User: Here is the sequence of the target, a terminase from Negativicutes or possibly one domain of it: MANELTKEEKAQEVYAKQQEYVETLIADGTLPKIRMITRKQRKALDKANLNYLKLPITDKRNPFAVQEDCYDWILDTVYKEHDFSNLPNNVCLVFARMTFASTYQDELAEKN

And here is the starting antibody Fv, with heavy (HC) and light (LC) variable domains: VH: QVQLVQSGGGLVKPGGSLRLSCAASGFTFSIKQMSWIRQAPGKGLEWVSDISGDGSSTEYADFVKGRLTISRDNVKNSMYLHMNSLRVEDTAVYYCARGKYHFSVWGQGTLVTVSA VL: EIVMTQSPGTLSLSPGETATLSCRASQMIISDDLAWYQQRRGQAPRLLIYGADSRATDTPDRFRGSGSGTDFILTISRLEPEDFAVYYCQYKEKKIITFGQGTKLEIK

Backbone model:
């Protein structure tokens, strides 16, 4: 009997494959290099209540919807001069997730 | 094997016309932005024009507007530079290149000489 | 419009030495849009570095890009004979592509 991946393990495997594909698009010049979100942009994201790591206890929105809104915000704000209209939406969201992760992973790592 | 193969250069008198061609192979051409970049003899690289993968968006350097036209044929996996009203200062090697933010693949270059 | 200024114009070194090539932007730029190219005599340019510090496919590890803001550096360690060429930096500002004027790396 093959081991069945958990729902979270399947999602991580799909994301890893999508990230690998997005990395090839960056390398060949189809997408720009991942940006770090600036300090001003991080404050604006917090003000918009779209930083899904810092939501107040009173927030009643769907967490997955907030996460996608955060990624759309990144595409529209951090990469506002760029046109993503010719790319599949899941590619764009993975690219935005990579941008978010690069910023907040580095911030968490600074004290260690 | 990813490749860009160029053709169509040559000698032309001022005011003349040429069409440069760039044939792509080894990648999905229709989703990749393409550019023309030129280099006058003994000089540096100068961006000329680009075109989006589906052909819906084009941009041109200021010195080129009205004289050069970029186009592509995604059935033939080819990009073109239509050159009109050529001037002596347009003498250069013209490169086609793949990429939007940087150029990962380059053609071999095509010499255009504009001389009376 | 942003201008990319390379220095020195010509750099004379011997194989085995380390070359340091500079590219300066006329104003602050986003490093994720900066690239470096090598052009050997009689050849088309070749991408070396993208995003200021990411090596392209087949770029040897002796090539290292660095810098941010206005000042960018290409470092070539342990120079080999094939490294003596012209080097260009390049930036994309929205819809406009700008190249530096080039640095010629020549054998002493």
């Amino acid at each position: 009997m093959a081991n069945e991946l958990t729902k979270e393990e399947k999602a991580q495997e799909v994301y890893a494959k999508q990230q690998e594909y997005v990395e090839t698009l960056i390398a060949d010049g189809t997408l720009p290099k991942i940006r770090m979100i600036t300090r001003k942009q991080r404050k604006a994201l917090d003000k918009a209540n779209l930083n899904y790591l810092k939501l107040p206890i009173t927030d009643k929105r769907n967490p997955f919807a907030v996460q996608e809104d955060c990624y759309d915000w990144i595409l529209d704000t951090v990469y506002k001069e760029h046109d993503f209209s010719n790319l599949p939406n899941n590619v764009c969201l993975v690219f935005a997730r990579m941008t978010f992760a690069s910023t907040y992973q580095d911030e968490l790592a600074e004290k260690n | 094997q990813v490749q860009l193969v160029q053709s169509g250069g040559g000698l032309v008198k001022p005011g003349g016309s040429l069409r440069l061609s760039c044939a792509a192979s080894g990648f999905t051409f229709s989703i990749k932005q393409m550019s023309w970049i030129r280099q006058a003899p003994g000089k540096g690289l100068e961006w000329v024009s680009d075109i989006s993968g589906d052909g819906s968006s084009t941009e041109y350097a200021d010195f080129v507007k009205g004289r050069l036209t970029i186009s592509r044929d995604n059935v033939k996996n080819s990009m073109y530079l239509h050159m009109n009203s050529l001037r002596v200062e347009d003498t250069a090697v013209y490169y086609c290149a793949r990429g939007k933010y940087h150029f990962s693949v380059w053609g071999q270059g095509t010499l255009v000489t504009v001389s009376a | 419009e942003i201008v990319m200024t390379q220095s020195p114009g010509t750099l004379s070194l011997s194989p085995g030495e380390t070359a340091t090539l500079s590219c300066r932007a006329s104003q602050m730029i986003i490093s994720d849009d900066l690239a470096w190219y090598q052009q050997r005599r009689g050849q088309a340019p070749r991408l070396l570095i993208y995003g200021a510090d990411s090596r392209a496919t087949d770029t040897p590890d002796r090539f290292r890009g660095s810098g941010s803001g206005t000042d960018f550096i290409l470092t070539i360690s342990r120079l080999e004979p094939e490294d003596f060429a012209v080097y260009y930096c390049q930036y994309k500002e929205k819809k406009i592509i700008t190249f530096g004027q080039g640095t010629k790396l020549e054998i002493k």

Where is the site?

Expert: It spans target L25 to R35, a helix end and loop, and the target loop Y79 to L87. Numbering is sequential along each chain. All structures and effects here are computed, and none is confirmed by experiment. Each round modifies the running best, which changes only when a variant improves on it.

User: What does HC H102F do in CDR-H3?

Expert: The starting design has no reliable placement, so the histidine's partners are unknown. The mutation is expected to hurt. The variant is equally hard to place, leaving no contacts to explain why.

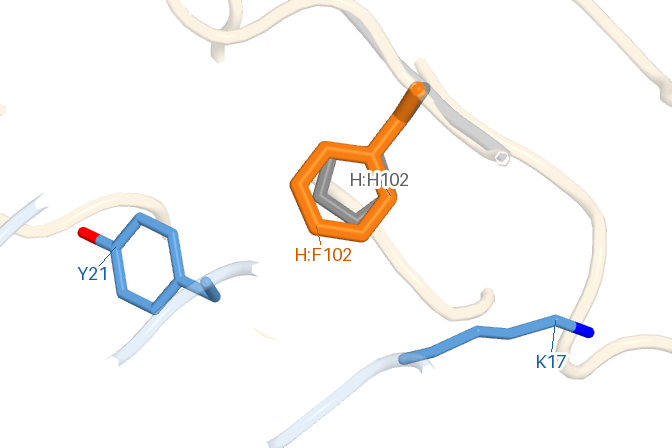
HC H102F near target K17 and Y21, with the old binder overlaid on the new pose, the old side chain gray, the new orange and target residues blue. In every panel, a dashed line is a polar contact in that particular model; the text counts only contacts that most of the models share.

User: And LC G51D, in CDR-L2?

Expert: The glycine has no established contacts. Predicted affinity decreases, and the binding mode stays unresolved.

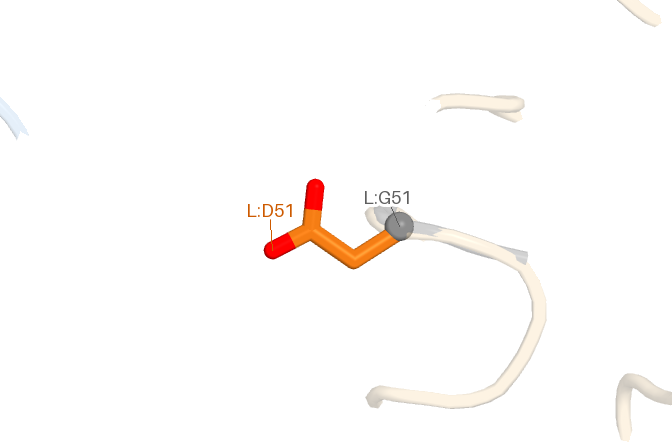
LC G51D, with the old binder overlaid on the new pose and no target residue close enough to draw.

User: What about HC K32R/LC I30S, in CDR-H1 and CDR-L1?

Expert: Neither original residue has known partners. The pair is predicted to be deleterious, with no dependable structure to show which mutation matters.

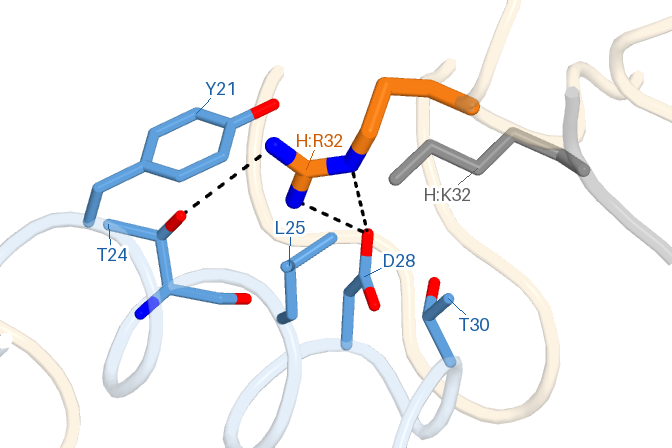
HC K32R with target Y21, L25, D28 and T30.

User: How does the framework mutation LC Y50I fare?

Expert: What the tyrosine touches is unclear. Trading its ring for a branched side chain is expected to reduce affinity, for reasons the uncertain pose cannot reveal.

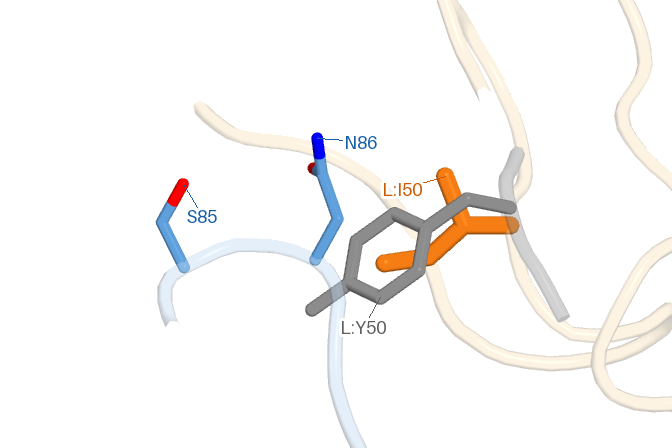
LC Y50I near target S85 and N86, with the old binder overlaid on the new pose.

User: And HC H102F/S104G, both in CDR-H3?

Expert: Neither has defined contacts beforehand. Removing both polar side chains is expected to hurt, and the Fv remains unsettled on the target.

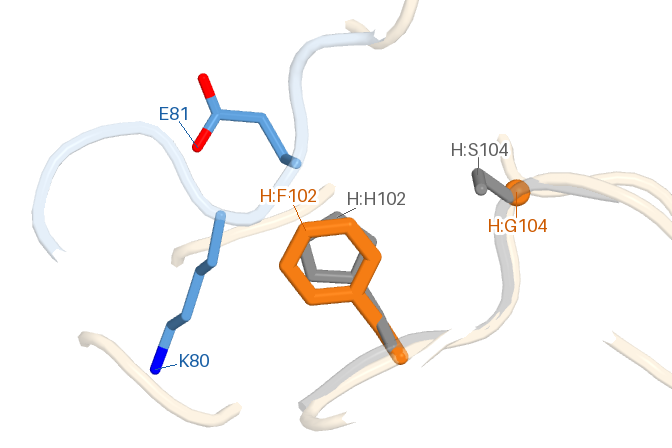
HC H102F/S104G near target K80 and E81, with the old binder overlaid on the new pose.

User: What happens with HC S104T/LC D33F?

Expert: The serine and the CDR-L1 aspartate have no assignable partners. Predicted affinity falls, again without a trustworthy interface to interpret.

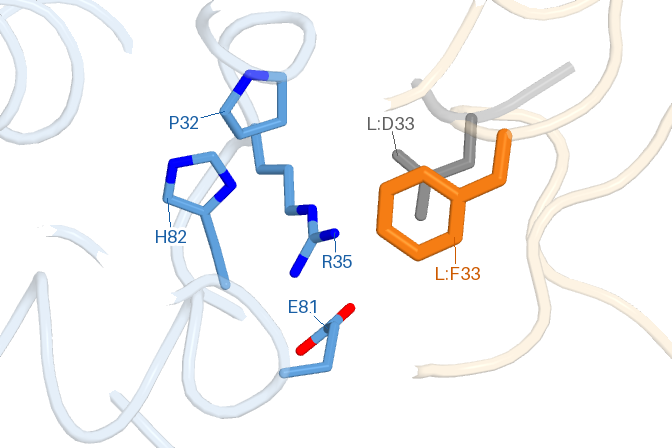
LC D33F with target P32, R35, E81 and H82.

User: And LC D33I alone?

Expert: Starting from the same unplaced aspartate, this is predicted to be beneficial and becomes the running best. A credible pose appears, with the isoleucine against target P32 and H82. Their rings probably suit a compact hydrocarbon better than a charge that is costly to bury.

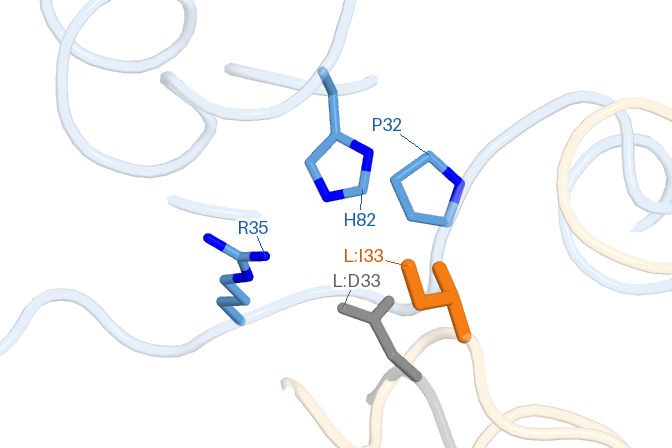
LC D33I with target P32, R35 and H82.

User: What does LC S54W do in CDR-L2?

Expert: The serine hydrogen-bonds to target K33. Tryptophan is expected to reduce affinity sharply. The pose becomes unreliable, perhaps because a bulky ring replaces a small hydroxyl partner for the lysine.

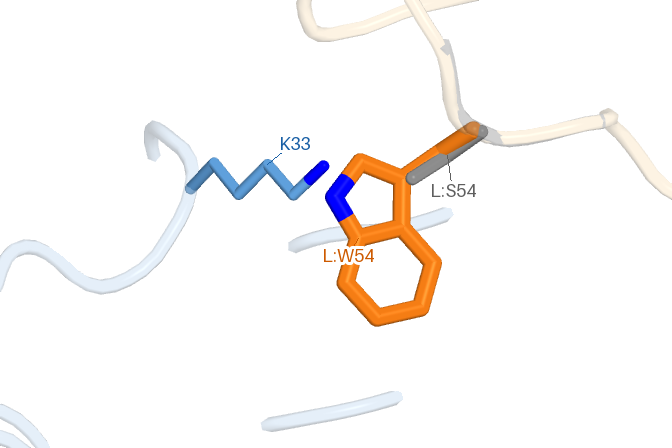
LC S54W near target K33, overlaid on the earlier design's pose.

User: How about HC H102Y/LC I30D?

Expert: The histidine hydrogen-bonds to the backbone of target I26, A27 and G29, while the isoleucine rests against target R35 and E81. Predicted affinity decreases, and the placement turns doubtful. Tyrosine may not fit the histidine's bonding geometry, or aspartate may repel target E81.

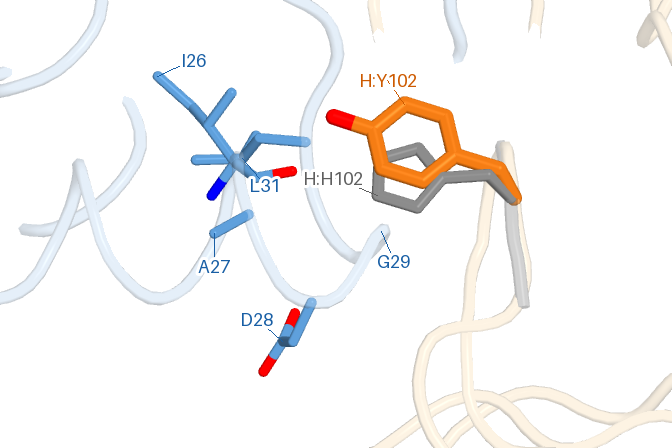
HC H102Y near target I26 to G29 and L31, overlaid on the earlier design's pose.

User: And HC K100H/LC I30T?

Expert: The CDR-H3 lysine pairs its backbone with target G29 and bonds to target D83's backbone; the isoleucine lies against target R35 and E81. Together the mutations are expected to help, and both carry forward.

HC H100 keeps the G29 pairing and meets target T30, while LC T30 hydrogen-bonds to target R35. HC H102 gives up its bond to target I26 but touches target D28. Either the added packing or the new hydroxyl could explain the gain.

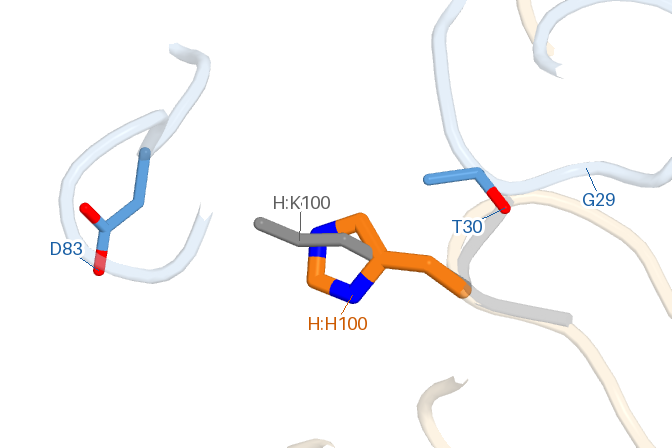
HC K100H with target G29, T30 and D83.

User: What about HC Y101H, next door?

Expert: The tyrosine pairs its backbone with target G29, nestles among target T30, L31, P32 and H82, and hydrogen-bonds to H82. Histidine is predicted to be strongly deleterious. No convincing pose survives, suggesting that a smaller, more polar ring fills this pocket poorly.

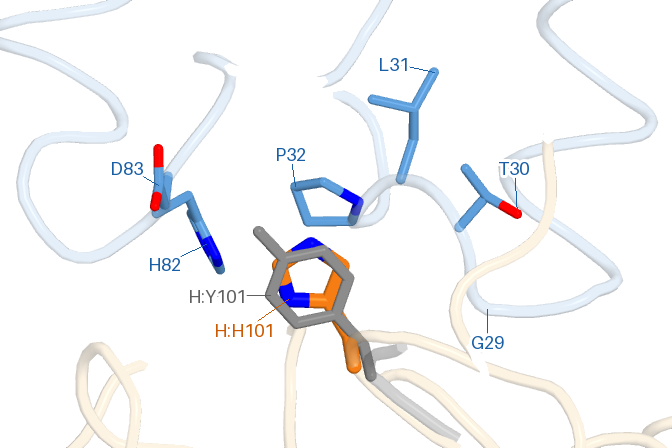
HC Y101H with target G29 to P32, H82 and D83.

User: And HC Y101D?

Expert: This replaces the same pocket-filling tyrosine, and predicted affinity drops steeply. The model cannot place the variant reliably. Aspartate probably strips away ring packing while putting a charge among nonpolar groups.

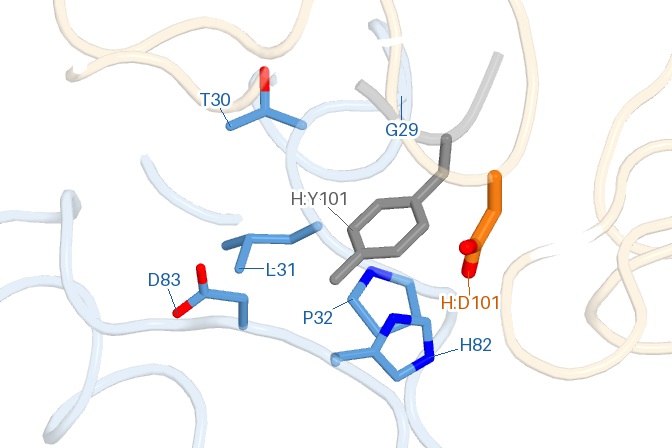
HC Y101D with target G29 to P32, H82 and D83.

User: How does LC T30S compare?

Expert: The threonine touches target R35 and hydrogen-bonds to it. Serine is predicted to be neutral, so threonine stays. The bond persists and LC D32 picks up packing against R35, which may make the methyl dispensable.

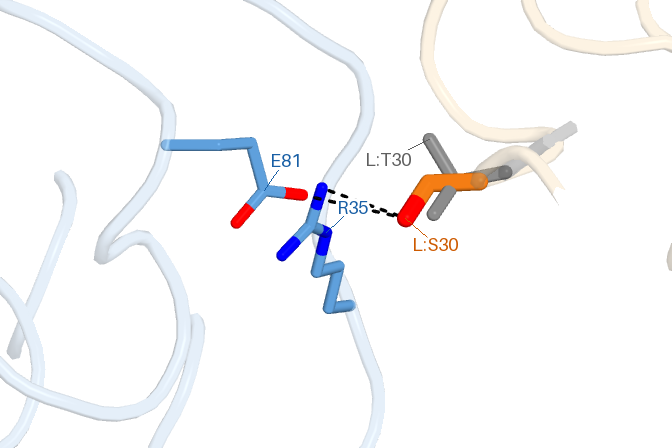
LC T30S with target R35 and E81.

User: What does HC Y101F do?

Expert: The tyrosine sits among target T30 to P32 and bonds to target H82. Phenylalanine is expected to enhance affinity greatly, giving a new running best.

The ring packing and backbone pairing remain, without the H82 bond. Elsewhere, HC S57 bonds to target N86, HC H100 reaches target L87, and LC D32 meets target H82. With histidine and aspartate faring poorly, the likely preference is a large nonpolar ring, and shedding the hydroxyl may let the interface settle closer.

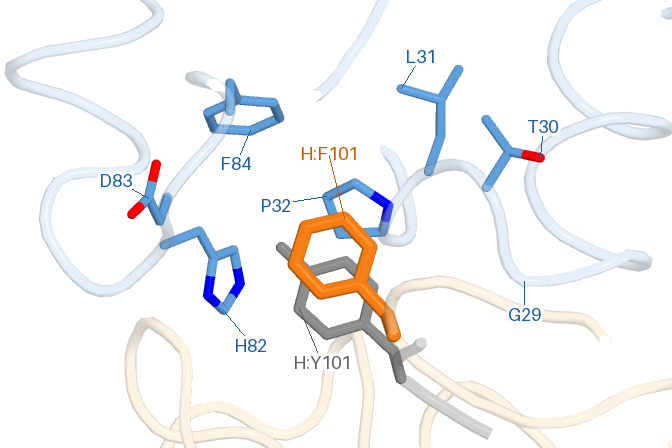
HC Y101F with target G29 to P32 and H82 to F84.

User: And HC K32Y/S57G?

Expert: The lysine forms a salt bridge with target D28 and a hydrogen bond with target T30; the CDR-H2 serine bonds to target N86. Predicted affinity increases, and both mutations are kept. The tyrosine bonds to D28 and leans against it, while the glycine only grazes N86. Ring packing may outweigh the lost polar contacts, though neither mutation is tested alone.

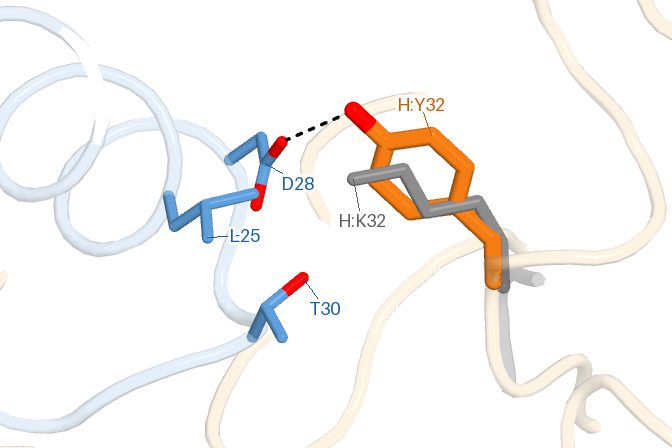
HC K32Y with target L25, D28 and T30.

User: What about HC F101Y/LC G51L?

Expert: The phenylalanine fills its pocket, now including target F84, and the glycine's backbone bonds to target K33. The combination is expected to hurt badly. The pose loses definition. Restoring the hydroxyl undoes an earlier predicted gain, and leucine may also crowd the lysine.

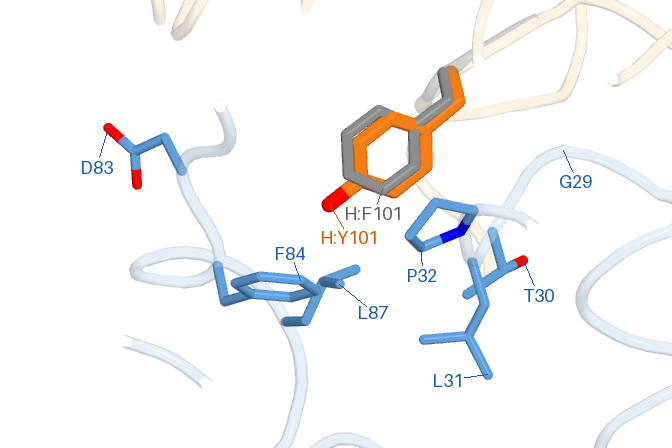
HC F101Y near target G29 to P32, F84 and L87, overlaid on the earlier design's pose.

User: And HC Y32F/LC G51R?

Expert: The tyrosine contacts and hydrogen-bonds to target D28, and the glycine holds target K33 through its backbone. A large decrease in affinity is predicted, with no dependable pose. Phenylalanine lacks the bonding hydroxyl and arginine brings positive charge toward K33, so either could be responsible.

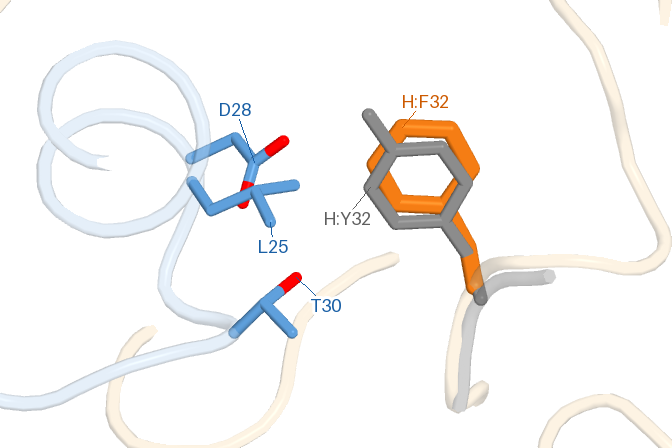
HC Y32F near target L25, D28 and T30, overlaid on the earlier design's pose.

User: How does HC H100K/LC T30R fare?

Expert: The histidine touches target T30 and L87 and bonds to the backbone of target G29 and D83. The threonine bonds to target R35 and contacts target E81. This pair is predicted to be highly deleterious.

The lysine keeps both bonds but loses the packing, and the arginine sits beside like-charged target R35. LC D32 shifts from target P32 and H82 toward R35, and LC K94 loses its bond to target K80's backbone. Repulsion plausibly displaces the light chain, though the lost histidine packing may contribute.

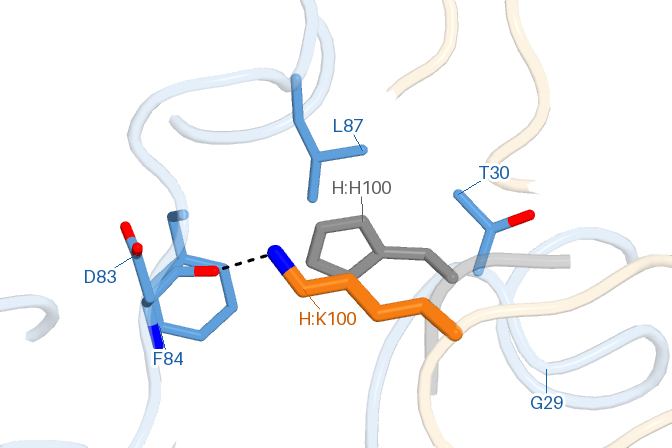
HC H100K with target G29, T30, D83, F84 and L87.

User: Which design is best overall?

Expert: The one carrying HC K32Y/S57G/K100H/Y101F and LC I30T/D33I. Its modelled interface is confident, and its predicted affinity is far above the start's.

Its sequence is: VH: QVQLVQSGGGLVKPGGSLRLSCAASGFTFSIYQMSWIRQAPGKGLEWVSDISGDGSGTEYADFVKGRLTISRDNVKNSMYLHMNSLRVEDTAVYYCARGHFHFSVWGQGTLVTVSA VL: EIVMTQSPGTLSLSPGETATLSCRASQMITSDILAWYQQRRGQAPRLLIYGADSRATDTPDRFRGSGSGTDFILTISRLEPEDFAVYYCQYKEKKIITFGQGTKLEIK

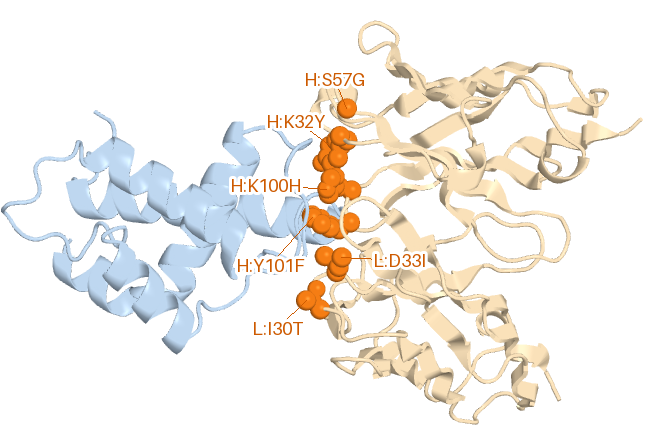
The final complex, with the target pale blue, the binder pale orange and side chains that differ from the start as orange spheres.

User: So what does this target want from a binder?

Expert: The predictions favor a nonpolar center: phenylalanine at HC 101 against target T30, L31, P32, H82 and F84, and isoleucine at LC 33 against target P32 and H82. These have the clearest support, since each was introduced alone.

Around that center, they favor hydrogen-bonding rings: histidines at HC 100 and 102 along the target backbone near G29, and tyrosine at HC 32 beside target D28. A small hydroxyl suits LC 30, facing target R35, and LC 54, facing target K33. Salt bridges join LC D32, D53 and K95 to target R35, K33 and D83 respectively, though no round tests those positions.

They disfavor polar or charged replacements at HC 101, phenylalanine at HC 102 and tryptophan at LC 54. Replacing the glycine at LC 51 or putting a charge at LC 30 also looks unfavorable, though that evidence comes mostly from paired mutations.